Student: The target is a winged helix-turn-helix domain-containing protein from Eubacteriales: MLNNNDYIILSSVRDKDNNLGLCKARGMTIDSLVDKSKLSTSTVRRSIKKLLDREFIDYGVRQINKNTFYVTEKGLMELKSVSKIIKIKGDNL

The starting binder is an antibody Fv, numbered sequentially along each chain: VH: QVKLVQSGAEVKKPGASVKVSCKASGYTFTDYNMAWVRQAPGQGLEWIGEIAPENGATNYAQKFQGRATMTADTSTSTVYMELSSLRSEDTAVYYCARLGAGKSPPWVWGQGTTVTVSS VL: DIQMTQSPSSLSASVGDRVTITCQASQDVWIYLNWYQQKPGKAPKLLIYYTNKLQSGVPSRFSGSGSGTDYTFTISSLQPEDIATYYCQQFDDSPITFGGGTKVEIK

This is the structural model for those sequences.
């Protein structure tokens, strides 16, 4: 099951401002995910494994010799679905 | 099917240069990076460098910095690796390899190109 | 550079034996670790990618495990066609580096 940190990481894989994480060619690095999410490296790594297994993210092209990830269409749909459920149930954040 | 076909064997004298080609097919050429790896006779595998065909960005192992030059020609889906100032220690089989990404995570290797440097 | 220390450098085993090869990385390489089989005159053949993922068409007797700096490759029941040299490879950081190889023979 995905927890709150997993959804924070899934949301953080994309970076609209820098055009990262939205497609295979422009993925996000683990270092950038740690910086963006404010979570520990070990937490980010654990979440990435779960998200890969569910195909919500996938492996991107290496950038400046760093491995990357991007959010899949399935992952975007999951974020949209969870956001609606939380709002309907009245849960904050 | 993803396929990498390399140019034929080369025999060179010390001090010369060699340029090996790697023609890719079966995938979108600019969607994946390409690496070069060599193997001297009876020895292990040694990474030379990596090129991103999308924008031509390269990175070389320190040992090859200044001697290796990699380029990509997107019109022919071909990557080139040129090694200058050849020495007998450069005698090896040179492989290109497409790095994995997305739905094709495994690396795919070319057949190898034998380069022999002898006086 | 990330050094990959592979052990043993060679081994000889009987058909049906369990074979274990190890690689130790000089720093944490997480999931970014592949295993290859290479036969004389051939390009390396990918067997295991991302530490423990079995490549399509590779027999299930091959497996990989590990984390951090310590990684293990296993052939659960050695077969005559498994005579080859095996390499680990990290691709966490550049330069990409390989283990020194393990030559596997049938006695």
């Amino acid at each position: 099951m995905l927890n709150n940190n997993d959804y924070i990481i899934l949301s953080s894989v994309r970076d609209k401002d820098n055009n990262l994480g939205l497609c295979k060619a422009r993925g996000m690095t683990i270092d950038s995910l740690v910086d963006k999410s404010k979570l520990s490296t070990s937490t980010v790594r654990r979440s990435i494994k779960k998200l890969l297994d569910r195909e919500f993210i996938d492996y991107g092209v290496r950038q400046i010799n760093k491995n990357t990830f991007y959010v899949t269409e399935k992952g975007l749909m999951e974020l949209k679905s969870v956001s609606k459920i939380i709002k309907i149930k009245g849960d904050n954040l | 099917q993803v396929k990498l076909v390399q140019s034929g064997a080369e025999v060179k004298k010390p001090g010369a240069s060699v340029k090996v080609s790697c023609k890719a097919s079966g995938y979108t050429f600019t969607d994946y990076n390409m690496a070069w790896v060599r193997q001297a006779p009876g020895q292990g595998l040694e990474w030379i460098g990596e090129i991103a065909p999308e924008n031509g960005a390269t990175n070389y192992a320190q040992k090859f910095q200044g001697r290796a030059t990699m380029t990509a020609d997107t019109s022919t889906s071909t990557v080139y690796m040129e090694l200058s100032s050849l020495r007998s220690e450069d005698t090896a089989v040179y492989y290109c390899a497409r790095l994995g990404a997305g739905k094709s995570p495994p690396w795919v290797w070319g057949q190898g190109t034998t380069v022999t440097v002898s006086s | 550079d990330i050094q990959m220390t592979q052990s043993p450098s060679s081994l000889s085993a009987s058909v049906g034996d369990r074979v274990t090869i190890t690689c130790q990385a000089s720093q944490d390489v997480w999931i970014y670790l592949n295993w290859y089989q290479q036969k004389p005159g051939k390009a390396p053949k990918l067997l295991i990618y991302y530490t423990n993922k079995l490549q399509s068409g590779v027999p299930s007797r091959f497996s990989g495990s590990g984390s951090g700096t310590d990684y293990t490759f296993t052939i659960s029941s050695l077969q005559p066609e498994d005579i080859a040299t095996y390499y680990c490879q990290q691709f966490d950081d550049s330069p990409i580096t390989f283990g020194g190889g393990t030559k596997v023979e049938i006695k």

How does it sit?

Tutor: All structures and outcomes here are model predictions, so experiments might show something different. VL W30 nestles among target I30, R45, I48, K49 and F69. Target R62 forms a salt bridge with VH E50 and hydrogen bonds with VH N33 and the VL F91 backbone, which also bonds to target N67. VH G102 pairs backbone to backbone with target Y59. VH D31, VL D28 and VL D93 form salt bridges with target K24, R45 and K66, respectively.

Student: What happens in the trial of VL I31F+Y32F+D93S?

Tutor: The modelled interaction gets weaker, so the start remains the incumbent. VL F31 rests against target K49, and VL F32 trades target N67 for I30, Y59 and F69. However, the salt bridges to target K66 and K24 disappear, which may outweigh the added packing.

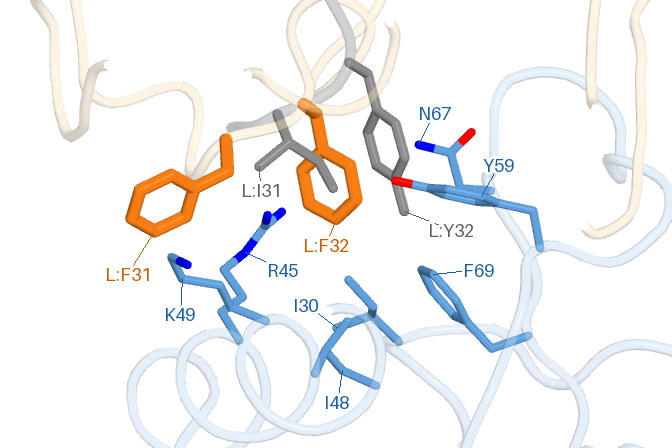
VL Y32F and I31F, with old side chains gray and new ones orange, near target I30, K49, Y59, N67 and F69 in blue. These views use one predicted model apiece and draw its polar contacts as dashes; the text counts only contacts that most of the models share.

Student: And VL Y32F alone?

Tutor: It strengthens the modelled interaction and becomes the incumbent. The ring keeps target N67 and adds F69, while VL I31 settles against target Y59. Removing the hydroxyl probably suits this partly nonpolar patch.

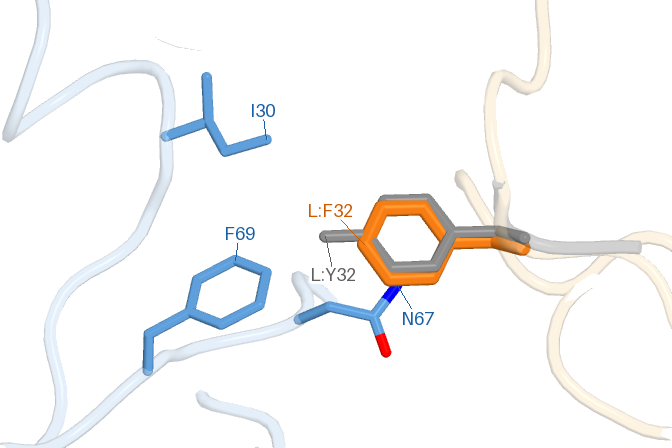
VL Y32F with target I30, N67 and F69.

Student: What about VH G102R with VL F91Y+I96V?

Tutor: The modelled interaction becomes much weaker, with no reliable pose. In the incumbent, VH G102 and VL F91 make backbone hydrogen bonds, and VL I96 grazes target R62. Arginine might crowd the pairing with target Y59, but its effect is not isolated.

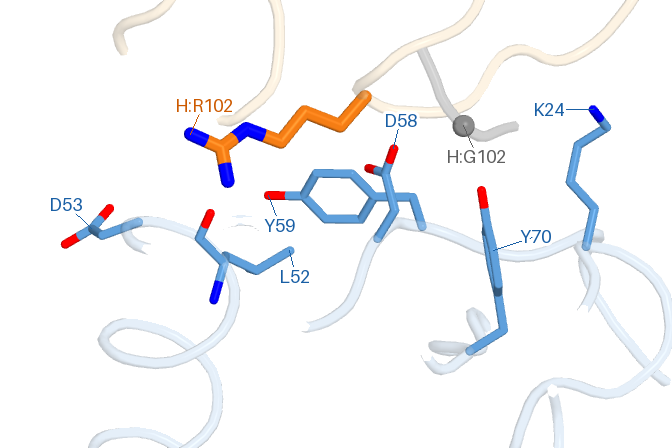
VH G102R laid onto the incumbent's pose, near target D58, Y59 and Y70.

Student: How does VL F91H fare?

Tutor: The predicted interaction weakens. Histidine keeps the backbone bonds to target R62 and N67, but replaces packing against N67 with another hydrogen bond, apparently a poor exchange in this setting.

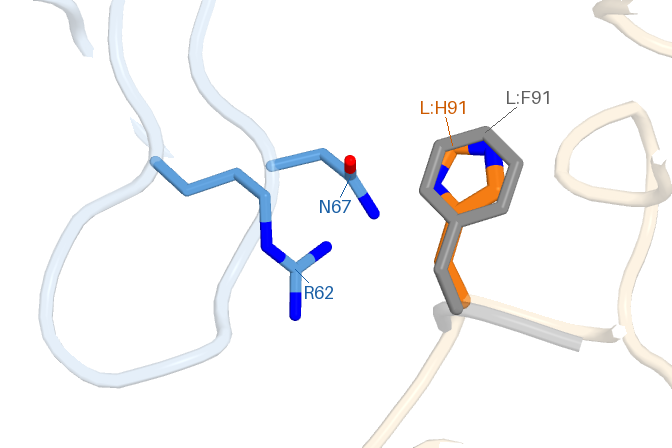
VL F91H with target R62 and N67.

Student: What does VH L99M with VL F91P+S94D do?

Tutor: It greatly weakens the modelled interaction and leaves the pose uncertain. Beforehand, VH L99 brushes target R62 and VL S94 lies against target N65. Proline could distort the backbone that holds target R62 and N67, though any of the mutations may contribute.

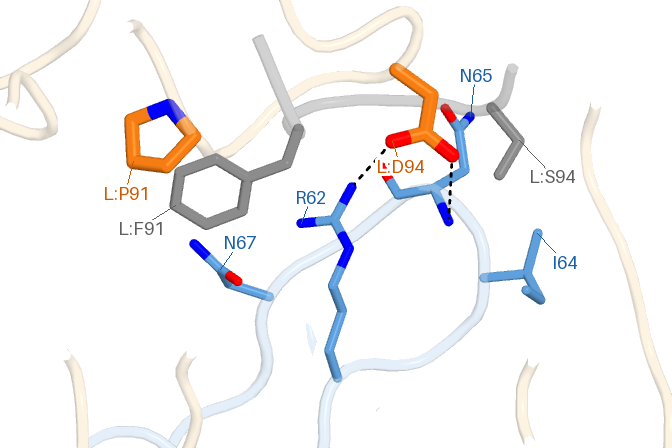
VL F91P+S94D near target R62, N65 and N67.

Student: And VH Y32F+A57Y?

Tutor: The modelled interaction gets stronger, and both mutations carry forward. Either ring at VH 32 only grazes target K24 here, and neither residue at VH 57 makes lasting contact. VL S94 gains a hydrogen bond to target R62, but the mutated residues' own contacts do not explain the gain.

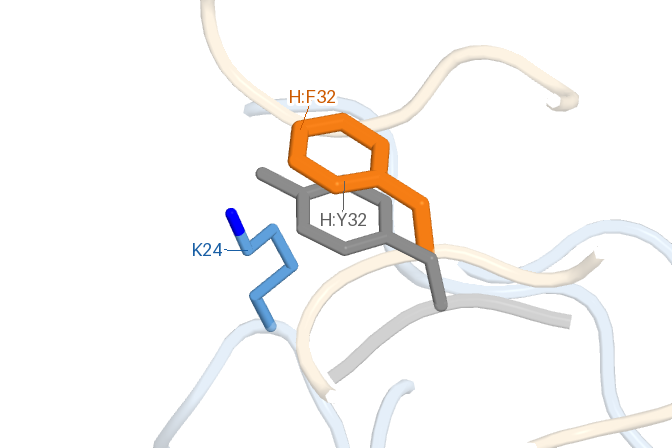
VH Y32F with target K24.

Student: What comes of VL I96W?

Tutor: A much weaker modelled interaction. Like isoleucine, tryptophan scarcely reaches target R62. New contacts appear, including a salt bridge from VH K103 to target E55, but VL W30 loses target K49 and VH D31 loses its bridge to target K24. The bulk may shift neighbouring loops.

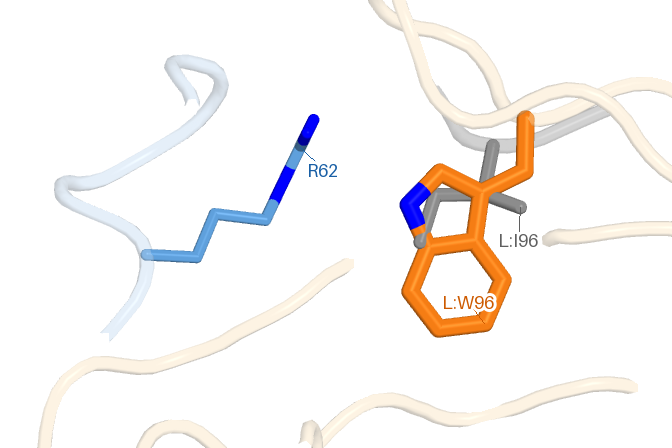
VL I96W with target R62.

Student: How about VH D31N+E50Q?

Tutor: The computed interaction gets weaker. The neutral amides give up the salt bridges to target K24 and R62 and make only glancing contacts. Charge pairing probably matters, though this trial cannot separate the two sites.

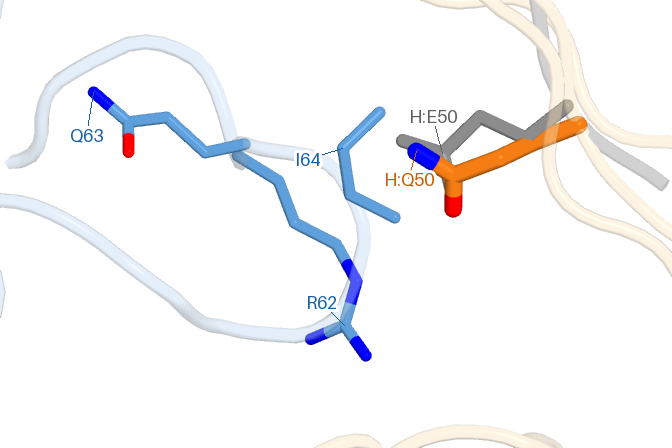
VH E50Q with target R62, Q63 and I64.

Student: And VH G100N with VL D92Y?

Tutor: In the model, the interaction is far weaker. Both positions previously touch the target only lightly. Now VH N100 hydrogen-bonds to target N67, and VL Y92 to target R45 and N67, while VL F91 stops packing against that asparagine. Crowding or lost glycine flexibility may cost more than the bonds provide.

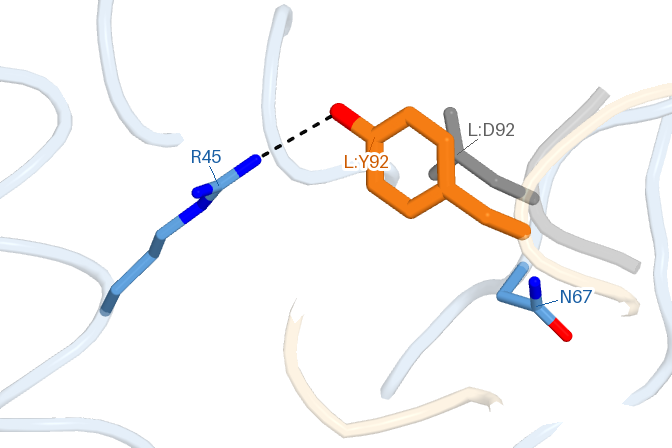
VL D92Y with target R45 and N67.

Student: What about VH P106Y with VL N52D+F91H?

Tutor: This weakens the modelled interaction. VH 106 and VL 52 make no lasting target contact before or after. VL H91 keeps the backbone bonds but loses packing against target N67, and VL F32 loses target F69, which may explain the decline.

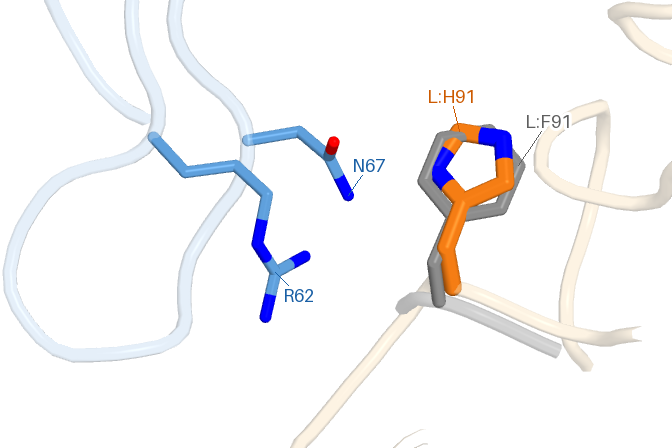
VL F91H beside target R62 and N67.

Student: And VH P106Y by itself?

Tutor: The predicted interaction is weaker here too. Tyrosine, like proline, does not engage the target. VH P105 gains packing against target Y59 as VL I31 loses it, leaving no clear explanation.

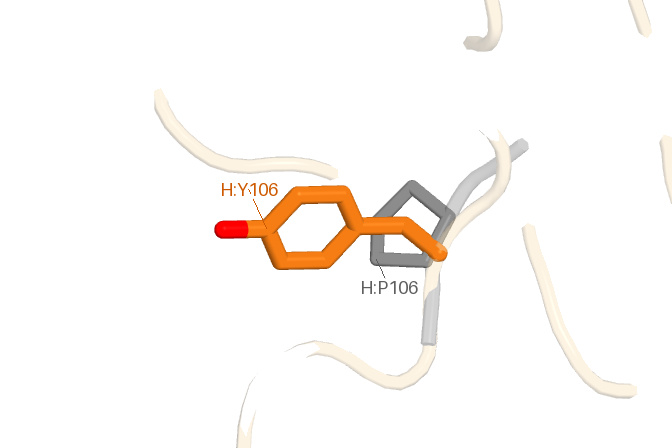
VH P106Y, with no target residue near enough to draw.

Student: How does VH E54S+A101H with VL F32Y turn out?

Tutor: The modelled interaction weakens sharply, and no dependable pose emerges. VH E54 only skims target A25, but VH A101 fits against target K24 and V61, where histidine may be too large. VL F32Y also reverses an earlier gain.

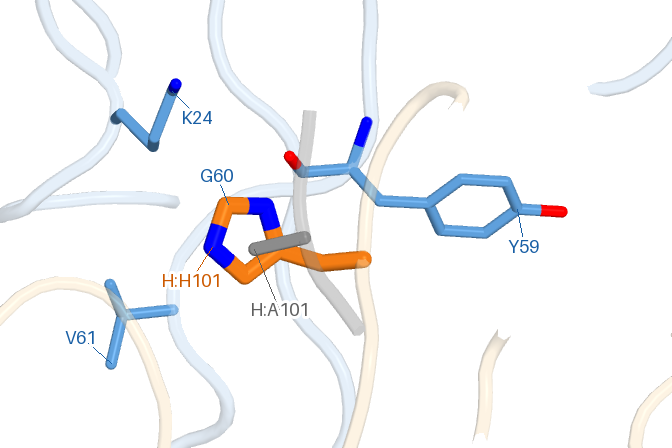
VH A101H with target K24, Y59, G60 and V61.

Student: What of VH Y57A+A101G with VL D93S?

Tutor: The computed interaction gets much weaker. Glycine exchanges packing against target K24 and V61 for a backbone bond to K24, while VH A57 just brushes target I64. The salt bridges to target K66 and K24 vanish, as does VL S94's bond to target R62. These losses plausibly add up.

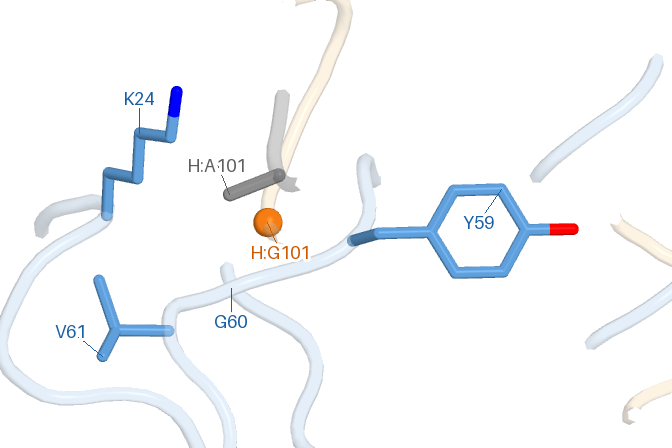
VH A101G near target K24 and V61.

Student: And VH L99Y+A101S with VL S94Y?

Tutor: The modelled interaction is far weaker, without a trustworthy pose. In the incumbent, VL S94 bonds to target R62 and N65, and VH L99 grazes that arginine. Two tyrosines might crowd it, while serine makes VH A101's packing site more polar.

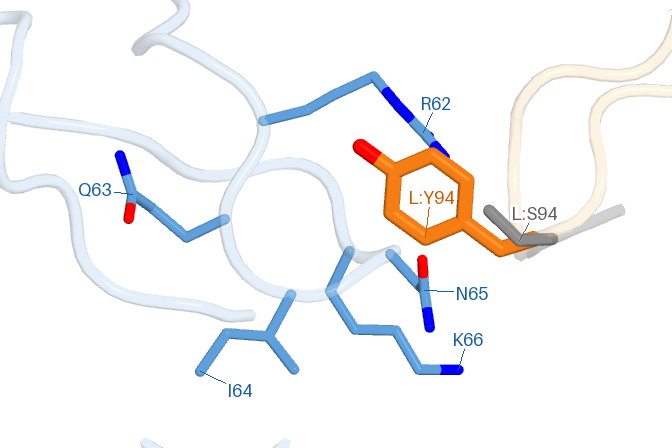
VL S94Y laid onto the incumbent's pose, near target R62, I64 and N65.

Student: What happens with VH S104G+P106Y and VL F91H?

Tutor: The modelled interaction gets stronger, making this the incumbent. VH Y106 now rests against target Y59, and VL H91 swaps packing for an extra hydrogen bond to target N67. The gain comes despite losing the target K24 salt bridge, VL I31's packing and VL S94's bond to target R62. VH 104 makes no lasting contact either way, but glycine may let the loop position the tyrosine. That is an inference: the other two mutations each hurt alone, and VH S104G is never isolated.

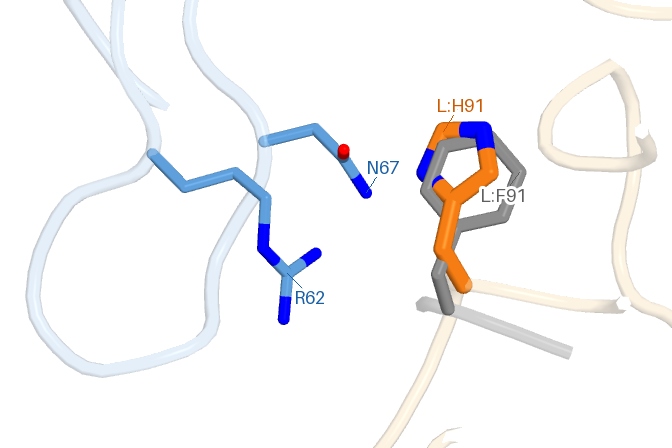
VL F91H near target R62 and N67.

Student: And VL H91Q+D93N?

Tutor: The predicted interaction becomes much weaker, with the pose unresolved. Glutamine may disturb VL H91's bonds to target R62 and N67, while asparagine removes a charge that lightly touches target K66.

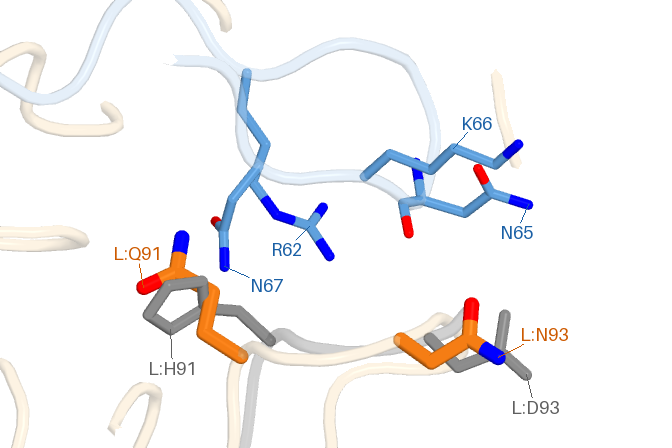
VL H91Q+D93N with target R62, N65, K66 and N67.

Student: Which design is best overall?

Tutor: The incumbent, carrying VH Y32F+A57Y+S104G+P106Y and VL Y32F+F91H, with a modelled interaction much stronger than the start's: VH: QVKLVQSGAEVKKPGASVKVSCKASGYTFTDFNMAWVRQAPGQGLEWIGEIAPENGYTNYAQKFQGRATMTADTSTSTVYMELSSLRSEDTAVYYCARLGAGKGPYWVWGQGTTVTVSS VL: DIQMTQSPSSLSASVGDRVTITCQASQDVWIFLNWYQQKPGKAPKLLIYYTNKLQSGVPSRFSGSGSGTDYTFTISSLQPEDIATYYCQQHDDSPITFGGGTKVEIK

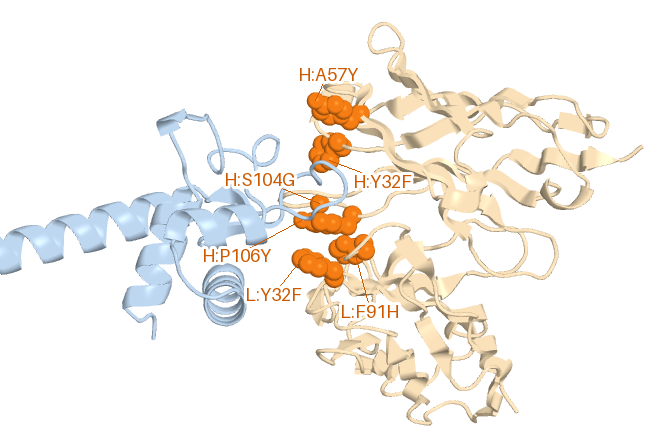
The final complex, with the target pale blue, the binder pale orange and changed side chains as orange spheres.

Student: What does this target want from a binder?

Tutor: The predictions favor aromatic packing: VL W30 in the patch around target I30 and I48, VL F32 against target N67 and F69, VH F32 against target K24, and VL Y50 and VH Y106 against target Y59. They retain complementary charges, with VH E50, VL D28 and VL K53 facing target R62, R45 and D53, respectively. Hydrogen bonds complete the interface, from VH N33, N59 and G102 to target R62, N65 and Y59, and from VL H91 to target R62 and N67.

They also favor keeping VH G100, A101, G102 and VL S94 small, although that evidence comes from combined mutations. They disfavor tryptophan at VL 96 and neutralizing VH D31 and E50 together. VH Y106 and VL H91 are favored only in combination with VH G104, so a side chain must be judged along with the loops around it.